# A nanobody against an insect methionine sulfoxide reductase

A tryptophan, the only one in our binding site, sits in a loop near the end of the target's chain. The rest of the site consists of two helical stretches and their neighboring loops. The target is peptide-methionine (S)-S-oxide reductase from Neoptera, possibly just one domain of it, and the binder is a 124-residue nanobody. Every structure and outcome here comes from computation, with nothing measured at the bench.

Here is the target: MDNTVNHSVVHNNSTPFQTATFGMGCFWGADCLFGATTGVLRTKVGYAGGTKVNPKYRDLGDHTEVISIDFDPTIISYEQLLDLFWNNHEYGLTKKIKRQYMSLILTHSAEQREIANRSRQTEQGKRTPEVIITEIADAGVFYPAEDVVKVQSAKRGGRGLWVN

And here is the starting nanobody: QVQLQESGGGLVQAGDSLRLSCAASGRTNLVFTMGWFRQAPGKEREFVAGINSIGGKTHYADFVKGRFTISRDNVKNTVYLQMNSLKPEDTAVYYCAASYSVRYISRESRYQYWGQGTQVTVSS

Predicted starting complex, target first:
Amino acid sequence: MDNTVNHSVVHNNSTPFQTATFGMGCFWGADCLFGATTGVLRTKVGYAGGTKVNPKYRDLGDHTEVISIDFDPTIISYEQLLDLFWNNHEYGLTKKIKRQYMSLILTHSAEQREIANRSRQTEQGKRTPEVIITEIADAGVFYPAEDVVKVQSAKRGGRGLWVN
Amino acid sequence: QVQLQESGGGLVQAGDSLRLSCAASGRTNLVFTMGWFRQAPGKEREFVAGINSIGGKTHYADFVKGRFTISRDNVKNTVYLQMNSLKPEDTAVYYCAASYSVRYISRESRYQYWGQGTQVTVSS
């Protein structure tokens, strides 16, 4: 026992975490990626970033498909999650598309907003002359996806979506 | 930061086999894809093979035609390129590369970290 009665071992039911929320196209690909990422504690797919109350898959209004990521900041940083975000979608990043699939960062604090803005600036430098159109906004209400959507999308095999 | 170290290059005769290894160290938790590229003198660097950690999906350049096999040991963070039926035109410096992306495995611009390369020379 590593002298930790004291710190890490004792806190099995209350691991500190932060939340990140990204839109990066179809959310099943994002779920597969972040679900496989060390330091990510849980992921949820759903809808956010718009104003419609209680959106459904067939009636999203102005919402975007997003992934909500609870992560342990002592293992993986918000900056590192953003690095995965930038490197794992292309559709919607520099070309306008349907709001359902847009590139979107929903921030949960002033610190996340500042980090996200800096991260976008750095990524923009790598991609010039293309212009990154990713929106950065404060996180609002997150609406979990319906159980039927979750089952149908899982059966399609999220792994198949990552093959070139 | 991620450091990549290639090994296994050398001089062989046409028809021979070689196995290249690439060990990754450092902050490898973001490395979802590893690949091999090669550069012959006077030519642009080109994709050879890649593998990602999600599902172990592999992709090969058309010129490989089943002669090379990429594999990965996730515990050791090491990728291998087994090269069989080597031809003189396979002579090149072979580079290991690592990427945060699970997609676009064949695109050089998607790879953030690079090894220094290992020479493979195939004589007739």
């Amino acid at each position: 026992m590593d002298n930790t009665v004291n710190h890490s071992v004792v806190h099995n039911n209350s691991t500190p975490f932060q939340t990140a929320t990204f839109g990066m196209g179809c959310f099943w690909g994002a779920d597969c990626l972040f679900g496989a990422t060390t330091g990510v504690l849980r992921t949820k797919v759903g809808y956010a970033g718009g104003t419609k109350v209680n959106p459904k898959y067939r009636d999203l209004g102005d919402h975007t498909e997003v992934i909500s990521i609870d992560f342990d900041p002592t293992i993986i940083s918000y900056e590192q999650l953003l690095d995965l975000f930038w490197n794992n979608h292309e559709y919607g990043l520099t070309k306008k598309i349907k709001r359902q699939y847009m590139s979107l960062i929903l921030t949960h604090s002033a610190e996340q907003r500042e980090i996200a803005n800096r991260s976008r600036q750095t990524e923009q430098g790598k991609r010039t002359p293309e212009v990154i159109i990713t929106e950065i906004a404060d996180a609002g209400v997150f609406y979990p996806a319906e159980d039927v959507v979750k089952v149908q999308s899982a059966k399609r095999g999220g792994r198949g979506l990552w093959v070139n | 930061q991620v450091q990549l170290q290639e090994s296994g290059g050398g001089l062989v005769q046409a028809g021979d086999s070689l196995r290249l290894s690439c060990a990754a160290s450092g902050r490898t938790n973001l490395v979802f894809t590893m690949g091999w590229f090669r550069q012959a003198p006077g030519k642009e660097r080109e994709f050879v093979a890649g593998i990602n950690s999600i599902g172990g999906k592999t992709h090969y350049a058309d010129f490989v035609k089943g002669r090379f096999t990429i594999s990965r040991d996730n515990v050791k963070n090491t990728v291998y390129l087994q090269m069989n039926s080597l031809k003189p035109e396979d002579t090149a410096v072979y580079y290991c590369a690592a990427s945060y992306s699970v997609r676009y495995i064949s695109r050089e611009s998607r790879y953030q970290y690079w090894g220094q390369g290992t020479q493979v020379t195939v004589s007739s």

We number each chain sequentially, without an antibody numbering scheme. Swaps are always in the binder, and the residues they touch are the target's. Each mutant is built on, and compared with, the best design so far, which we call the incumbent.

## The three binding loops

We begin in CDR2 with Gly56Asp, where the glycine has no lasting contact with the target. This mutant comes out behind in the prediction. The aspartate finds no partner either. The binder's Thr33 and Asn52 reach that target tryptophan, Trp162, while its Ile54 leaves Ala36. Perhaps the loop needs glycine's flexibility.

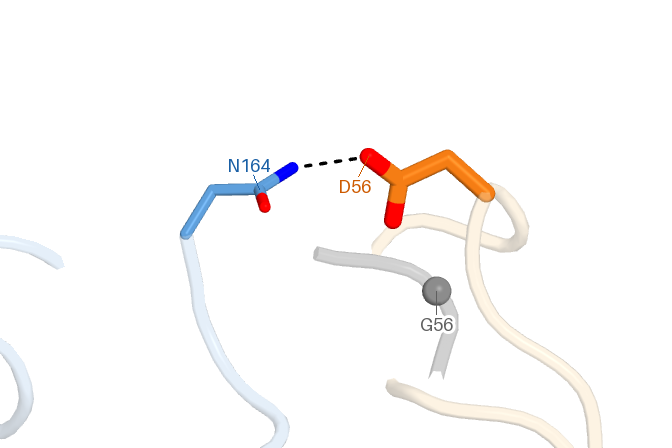
Gly56Asp with the target's Asn164; in the close-ups, the old side chain is gray, the new one orange and target residues blue. Dashes in these pictures mark polar contacts in a single prediction; the text goes by what most predictions agree on, which may be fewer bonds.

Phe32Asn changes a CDR1 ring that rests against Leu33, Thr37 and Leu84. The prediction puts it far behind, with no reliable binding pose. A small polar amide probably cannot cover this largely greasy patch.

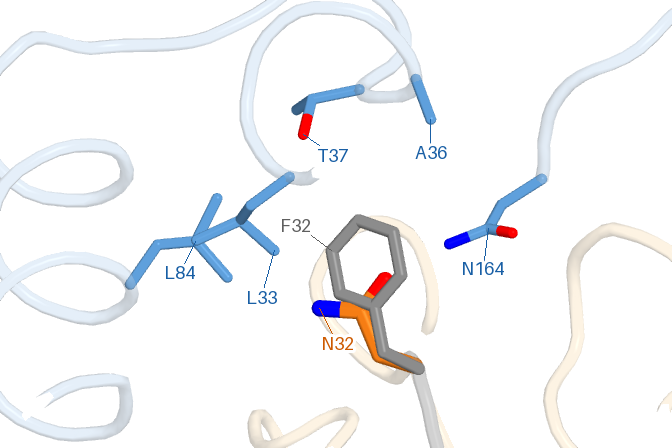
Phe32Asn with the target's Leu33, Ala36, Thr37, Leu84 and Asn164.

In CDR3, Ile105Val trims a side chain with no regular contact. The two designs come out about level. The valine touches Asn164, to no evident benefit, and we keep isoleucine.

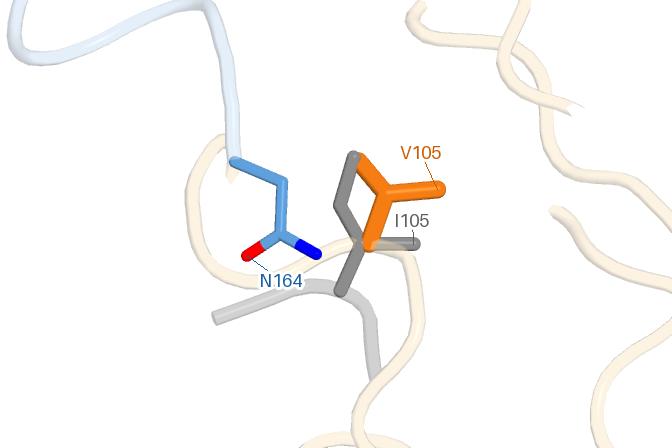
Ile105Val with the target's Asn164.

Now consider Leu30Ile + Gly55Trp + Tyr104His, one swap in each loop. Leu30 lies against Gln80 and Leu84, Gly55 has no steady partner, and Tyr104 grazes Glu90. Together they come out ahead in the prediction, and this mutant becomes the incumbent. Ile30 keeps the same partners, Trp55 packs against Trp162, and His104 makes a backbone-to-backbone hydrogen bond with Asn164. The binder's Asn29 also gains a hydrogen bond to Gln80. A large ring in place of glycine plausibly buries more surface, but we cannot divide the credit among the three.

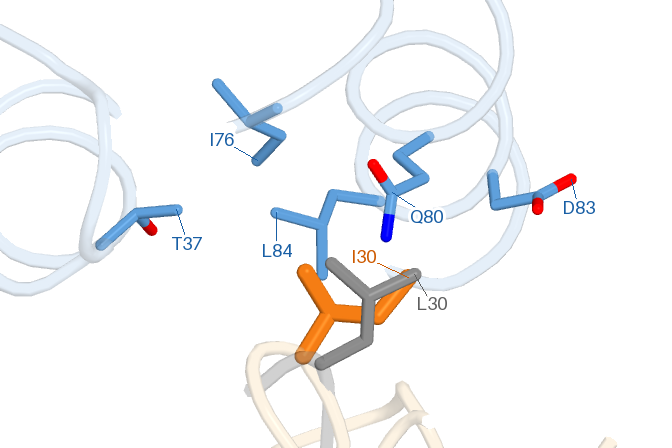
Leu30Ile with the target's Thr37, Ile76, Gln80, Asp83 and Leu84.

## CDR1 and the helix bearing Gln80

Arg27Gly removes a CDR1 arginine that forms a salt bridge with Asp83. It falls behind in the prediction. Glycine makes no stable contact, the binder's Asn29 trades Gln80 for Thr38 and the backbone of Ile75, and in CDR2, Ile54 and Trp55 lose their packing. The charge pair may help hold the whole binder in register.

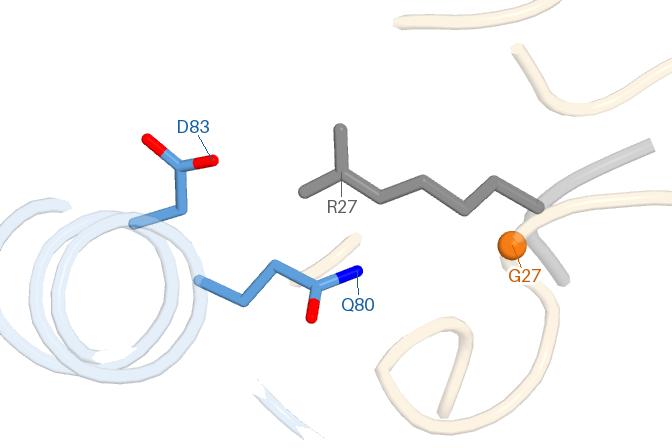
Arg27Gly with the target's Gln80 and Asp83.

With Ile30Tyr, an aromatic ring replaces the isoleucine lying on Gln80 and Leu84. This one comes out far behind. Tyrosine touches the same two residues, but the binder's Asn29 again leaves Gln80 for the backbone of Ile75. The likely explanation is that a spot which accepts leucine or isoleucine cannot take a ring without displacing the loop.

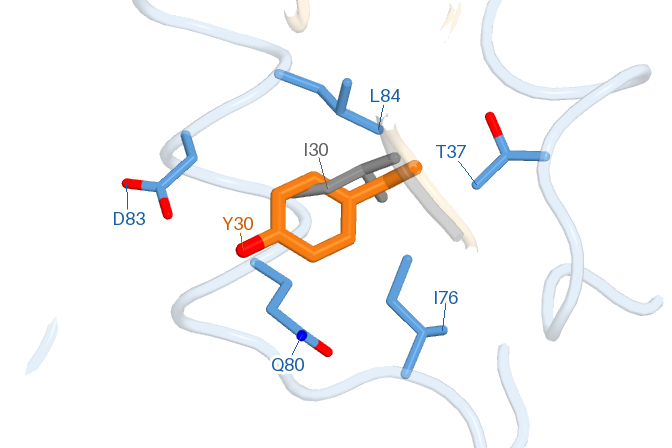
Ile30Tyr with the target's Thr37, Ile76, Gln80, Asp83 and Leu84.

Asn29Thr + Lys57Tyr + Val102Thr alters three contacts: the hydrogen bond from Asn29 to Gln80, the packing of Lys57 on Val163, and a backbone hydrogen bond from Val102 to Asn88. In the prediction, the incumbent stays far ahead. The mutant has no trustworthy pose, so we cannot tell which swap does the damage.

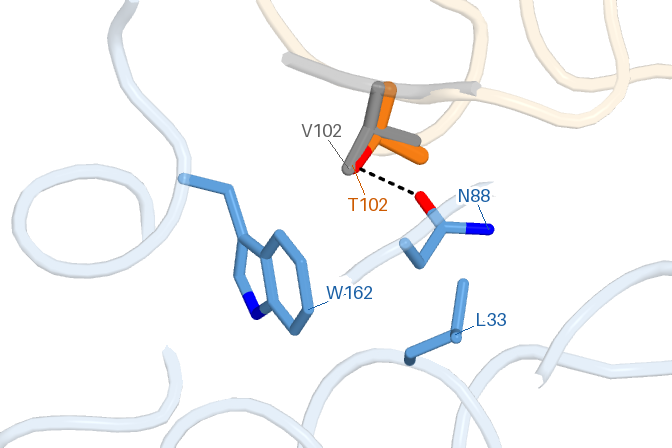
Val102Thr with the target's Leu33, Asn88 and Trp162.

## CDR2, CDR1 and the Cys32 side of the site

Asn52Ile makes a CDR2 position hydrophobic, where the asparagine has no consistent contact. The mutant comes out ahead in the prediction and takes over as incumbent. Isoleucine has no steady contact either, but the binder's Trp55 now also reaches Cys32. The effect seems indirect, perhaps through better support of the loop carrying that ring.

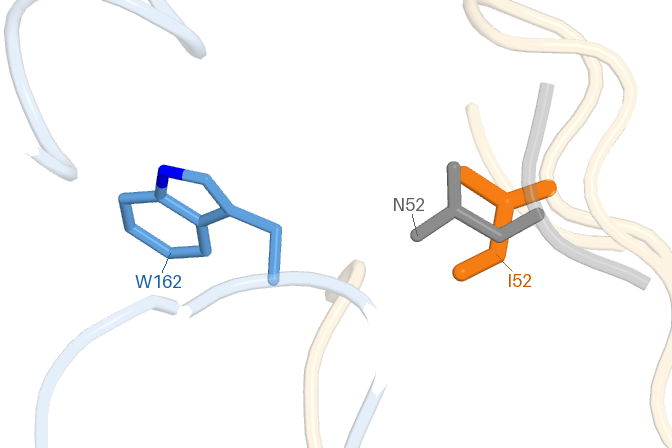
Asn52Ile with the target's Trp162.

Phe32Asp puts a charge in place of the ring on Leu33, Thr37 and Leu84. It lands far behind, and no dependable pose emerges. Asparagine and aspartate fare alike here, which suggests that losing the large nonpolar surface is enough, with or without a charge.

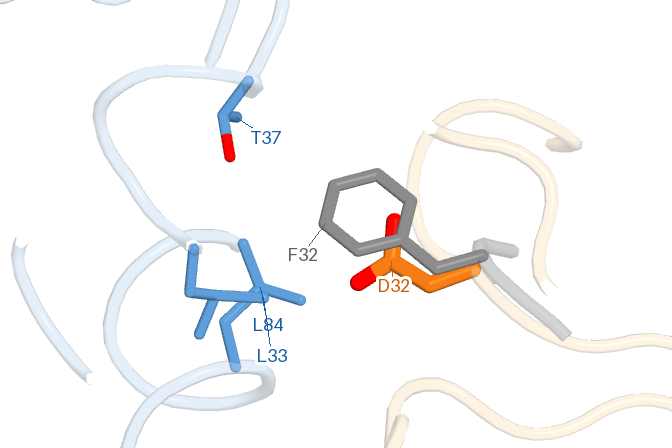
Phe32Asp, laid onto the earlier design's pose, with the target's Leu33, Thr37 and Leu84.

Next is Trp55Gly + His104Phe + Ser109Glu. Trp55 packs against Cys32 and Trp162, His104 now only brushes Glu90 and Asn164, and Ser109 has no regular partner. The combination comes out behind in the prediction. Gly55 hardly reaches Trp162, Phe104 packs against Asn164 and makes a backbone hydrogen bond to it, and Glu109 finds nothing. The binder's Ile54 gains Trp162, but its Val102 and Arg103 lose that residue, and Lys57 loses Val163. The missing tryptophan is a reasonable suspect, though it is not isolated.

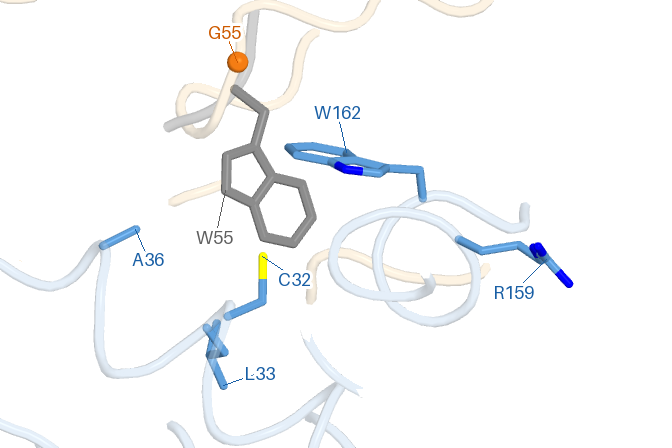
Trp55Gly with the target's Cys32, Leu33, Ala36, Arg159 and Trp162.

Asn29Val replaces the CDR1 amide that hydrogen-bonds to Gln80. The prediction leaves this mutant far behind, without a credible pose. Valine's side chain cannot make that bond, and its branching may strain the loop. Threonine is similarly branched, so it may have contributed to the earlier triple mutant's result.

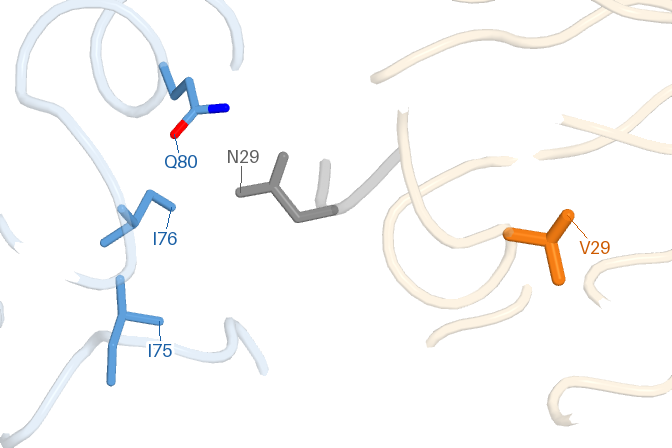
Asn29Val, laid onto the earlier design's pose, with the target's Ile75, Ile76 and Gln80.

## CDR3 and the loop around Asn88

Arg107Asp reverses the charge of a residue with no lasting contact in the incumbent. The prediction is essentially a tie, and arginine stays. Aspartate has no partner either. The binder's Lys57 loses Val163, and its Val102 and Arg103 lose Trp162, so those contacts appear dispensable.

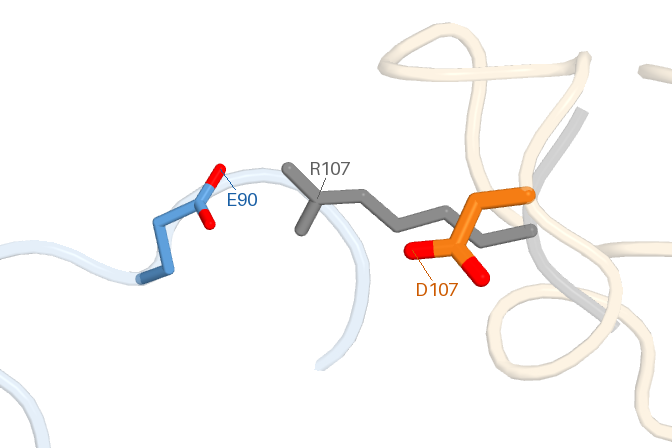
Arg107Asp with the target's Glu90.

Arg103Ile shortens and neutralizes a side chain lying against Asn88 and Trp162. This mutant comes out ahead in the prediction, giving us a new incumbent. Isoleucine nestles against Asn88, His89 and Leu161, while the binder's Lys57 lets go of Val163 and its Val102 lets go of Trp162. A compact hydrophobic group probably fits this niche better than a long, charged one.

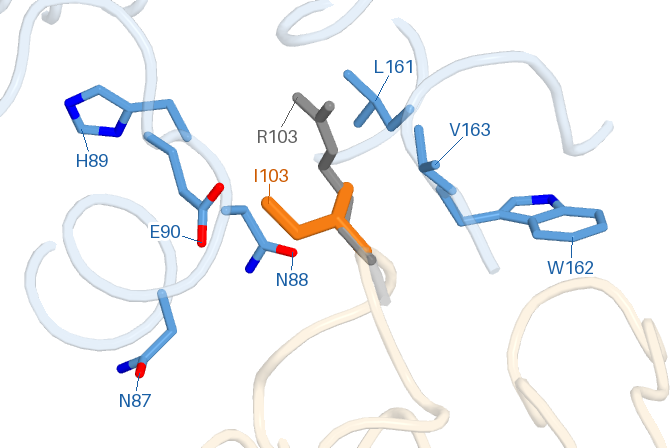
Arg103Ile with the target's Asn87, Asn88, His89, Glu90, Leu161, Trp162 and Val163.

Trp55Gly + Ile103Lys + His104Tyr changes three packing residues. In this incumbent, Trp55 lies on Cys32 and Gly158, Ile103 occupies its niche, and His104 touches Val163. The mutant trails far behind in the prediction. Gly55 and Tyr104 have no steady contacts, and Lys103 only skims Asn88. A salt bridge that the incumbent's Arg107 now makes with Glu90 also disappears. Losing packing in two loops at once is the likely cost.

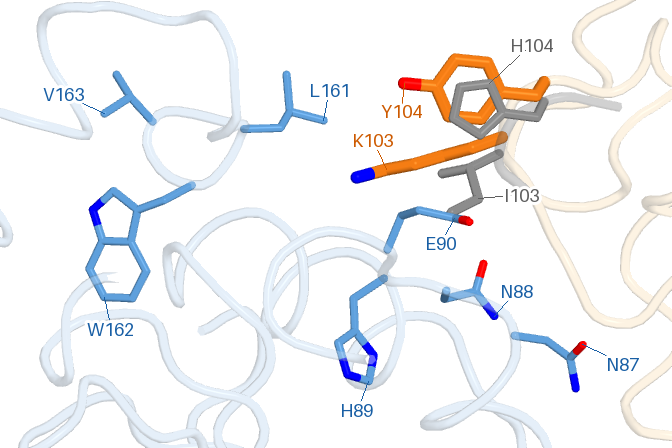
Ile103Lys + His104Tyr with the target's Asn87, Asn88, His89, Glu90, Leu161, Trp162 and Val163.

Ile103Lys alone replaces the isoleucine on Asn88, His89 and Leu161. It comes out behind, though by less than the triple mutant. Lysine again just grazes Asn88, and the binder's Arg107 loses Glu90. Isoleucine thus leads both long, positive side chains here. The triple mutant's larger deficit suggests that Trp55, His104 or both also contribute.

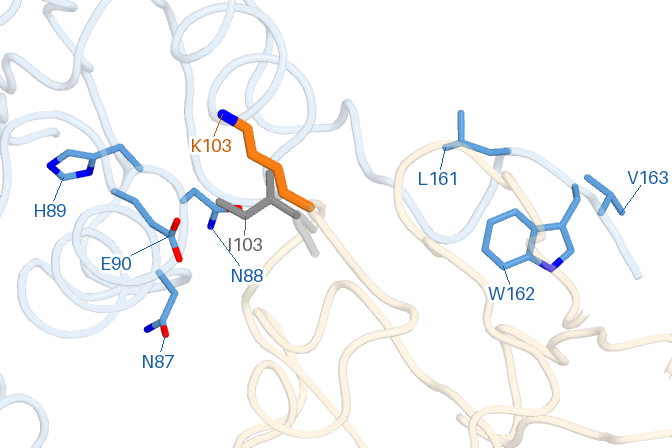
Ile103Lys with the target's Asn87, Asn88, His89, Glu90, Leu161, Trp162 and Val163.

## The whole interface

The best design overall carries Leu30Ile + Asn52Ile + Gly55Trp + Arg103Ile + Tyr104His. It comes out far ahead of the starting nanobody in the prediction, and its interface is modelled with confidence.

Here is its sequence: QVQLQESGGGLVQAGDSLRLSCAASGRTNIVFTMGWFRQAPGKEREFVAGIISIWGKTHYADFVKGRFTISRDNVKNTVYLQMNSLKPEDTAVYYCAASYSVIHISRESRYQYWGQGTQVTVSS

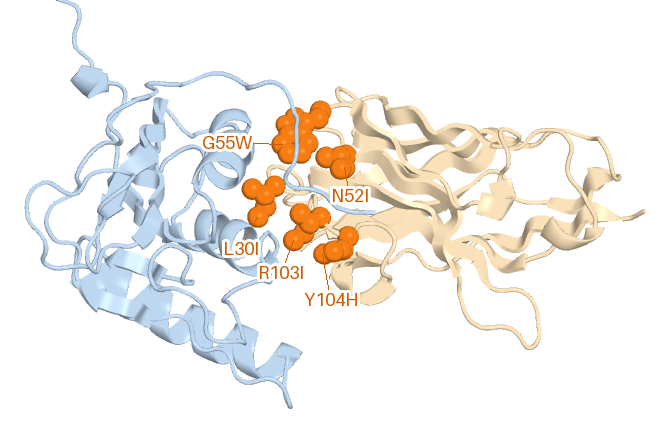
The final complex, with the target in pale blue, the binder in pale orange and side chains that differ from the start as orange spheres.

So what does this target want? In CDR1, the predictions favor phenylalanine at 32 over the target's Leu33, Thr37 and Leu84, an aliphatic residue at 30, asparagine at 29 for Gln80, and arginine at 27, which can pair with Asp83. In CDR2, they favor isoleucine at 52, glycine at 56 and probably tryptophan at 55, against Cys32 and Gly158.

In CDR3, they favor a compact hydrophobe at 103, against the target's Asn88, His89 and Leu161. Around it, the binder's Tyr100, Ser101, Val102 and Gln112 hydrogen-bond to Asn87 or Asn88, and its Arg107 and Arg110 pair with Glu90, although these contacts are never tested individually.

The predictions argue against small polar residues at binder position 32, tyrosine at 30, valine at 29, glycine at 27, aspartate at 56 and a long, positive side chain at 103.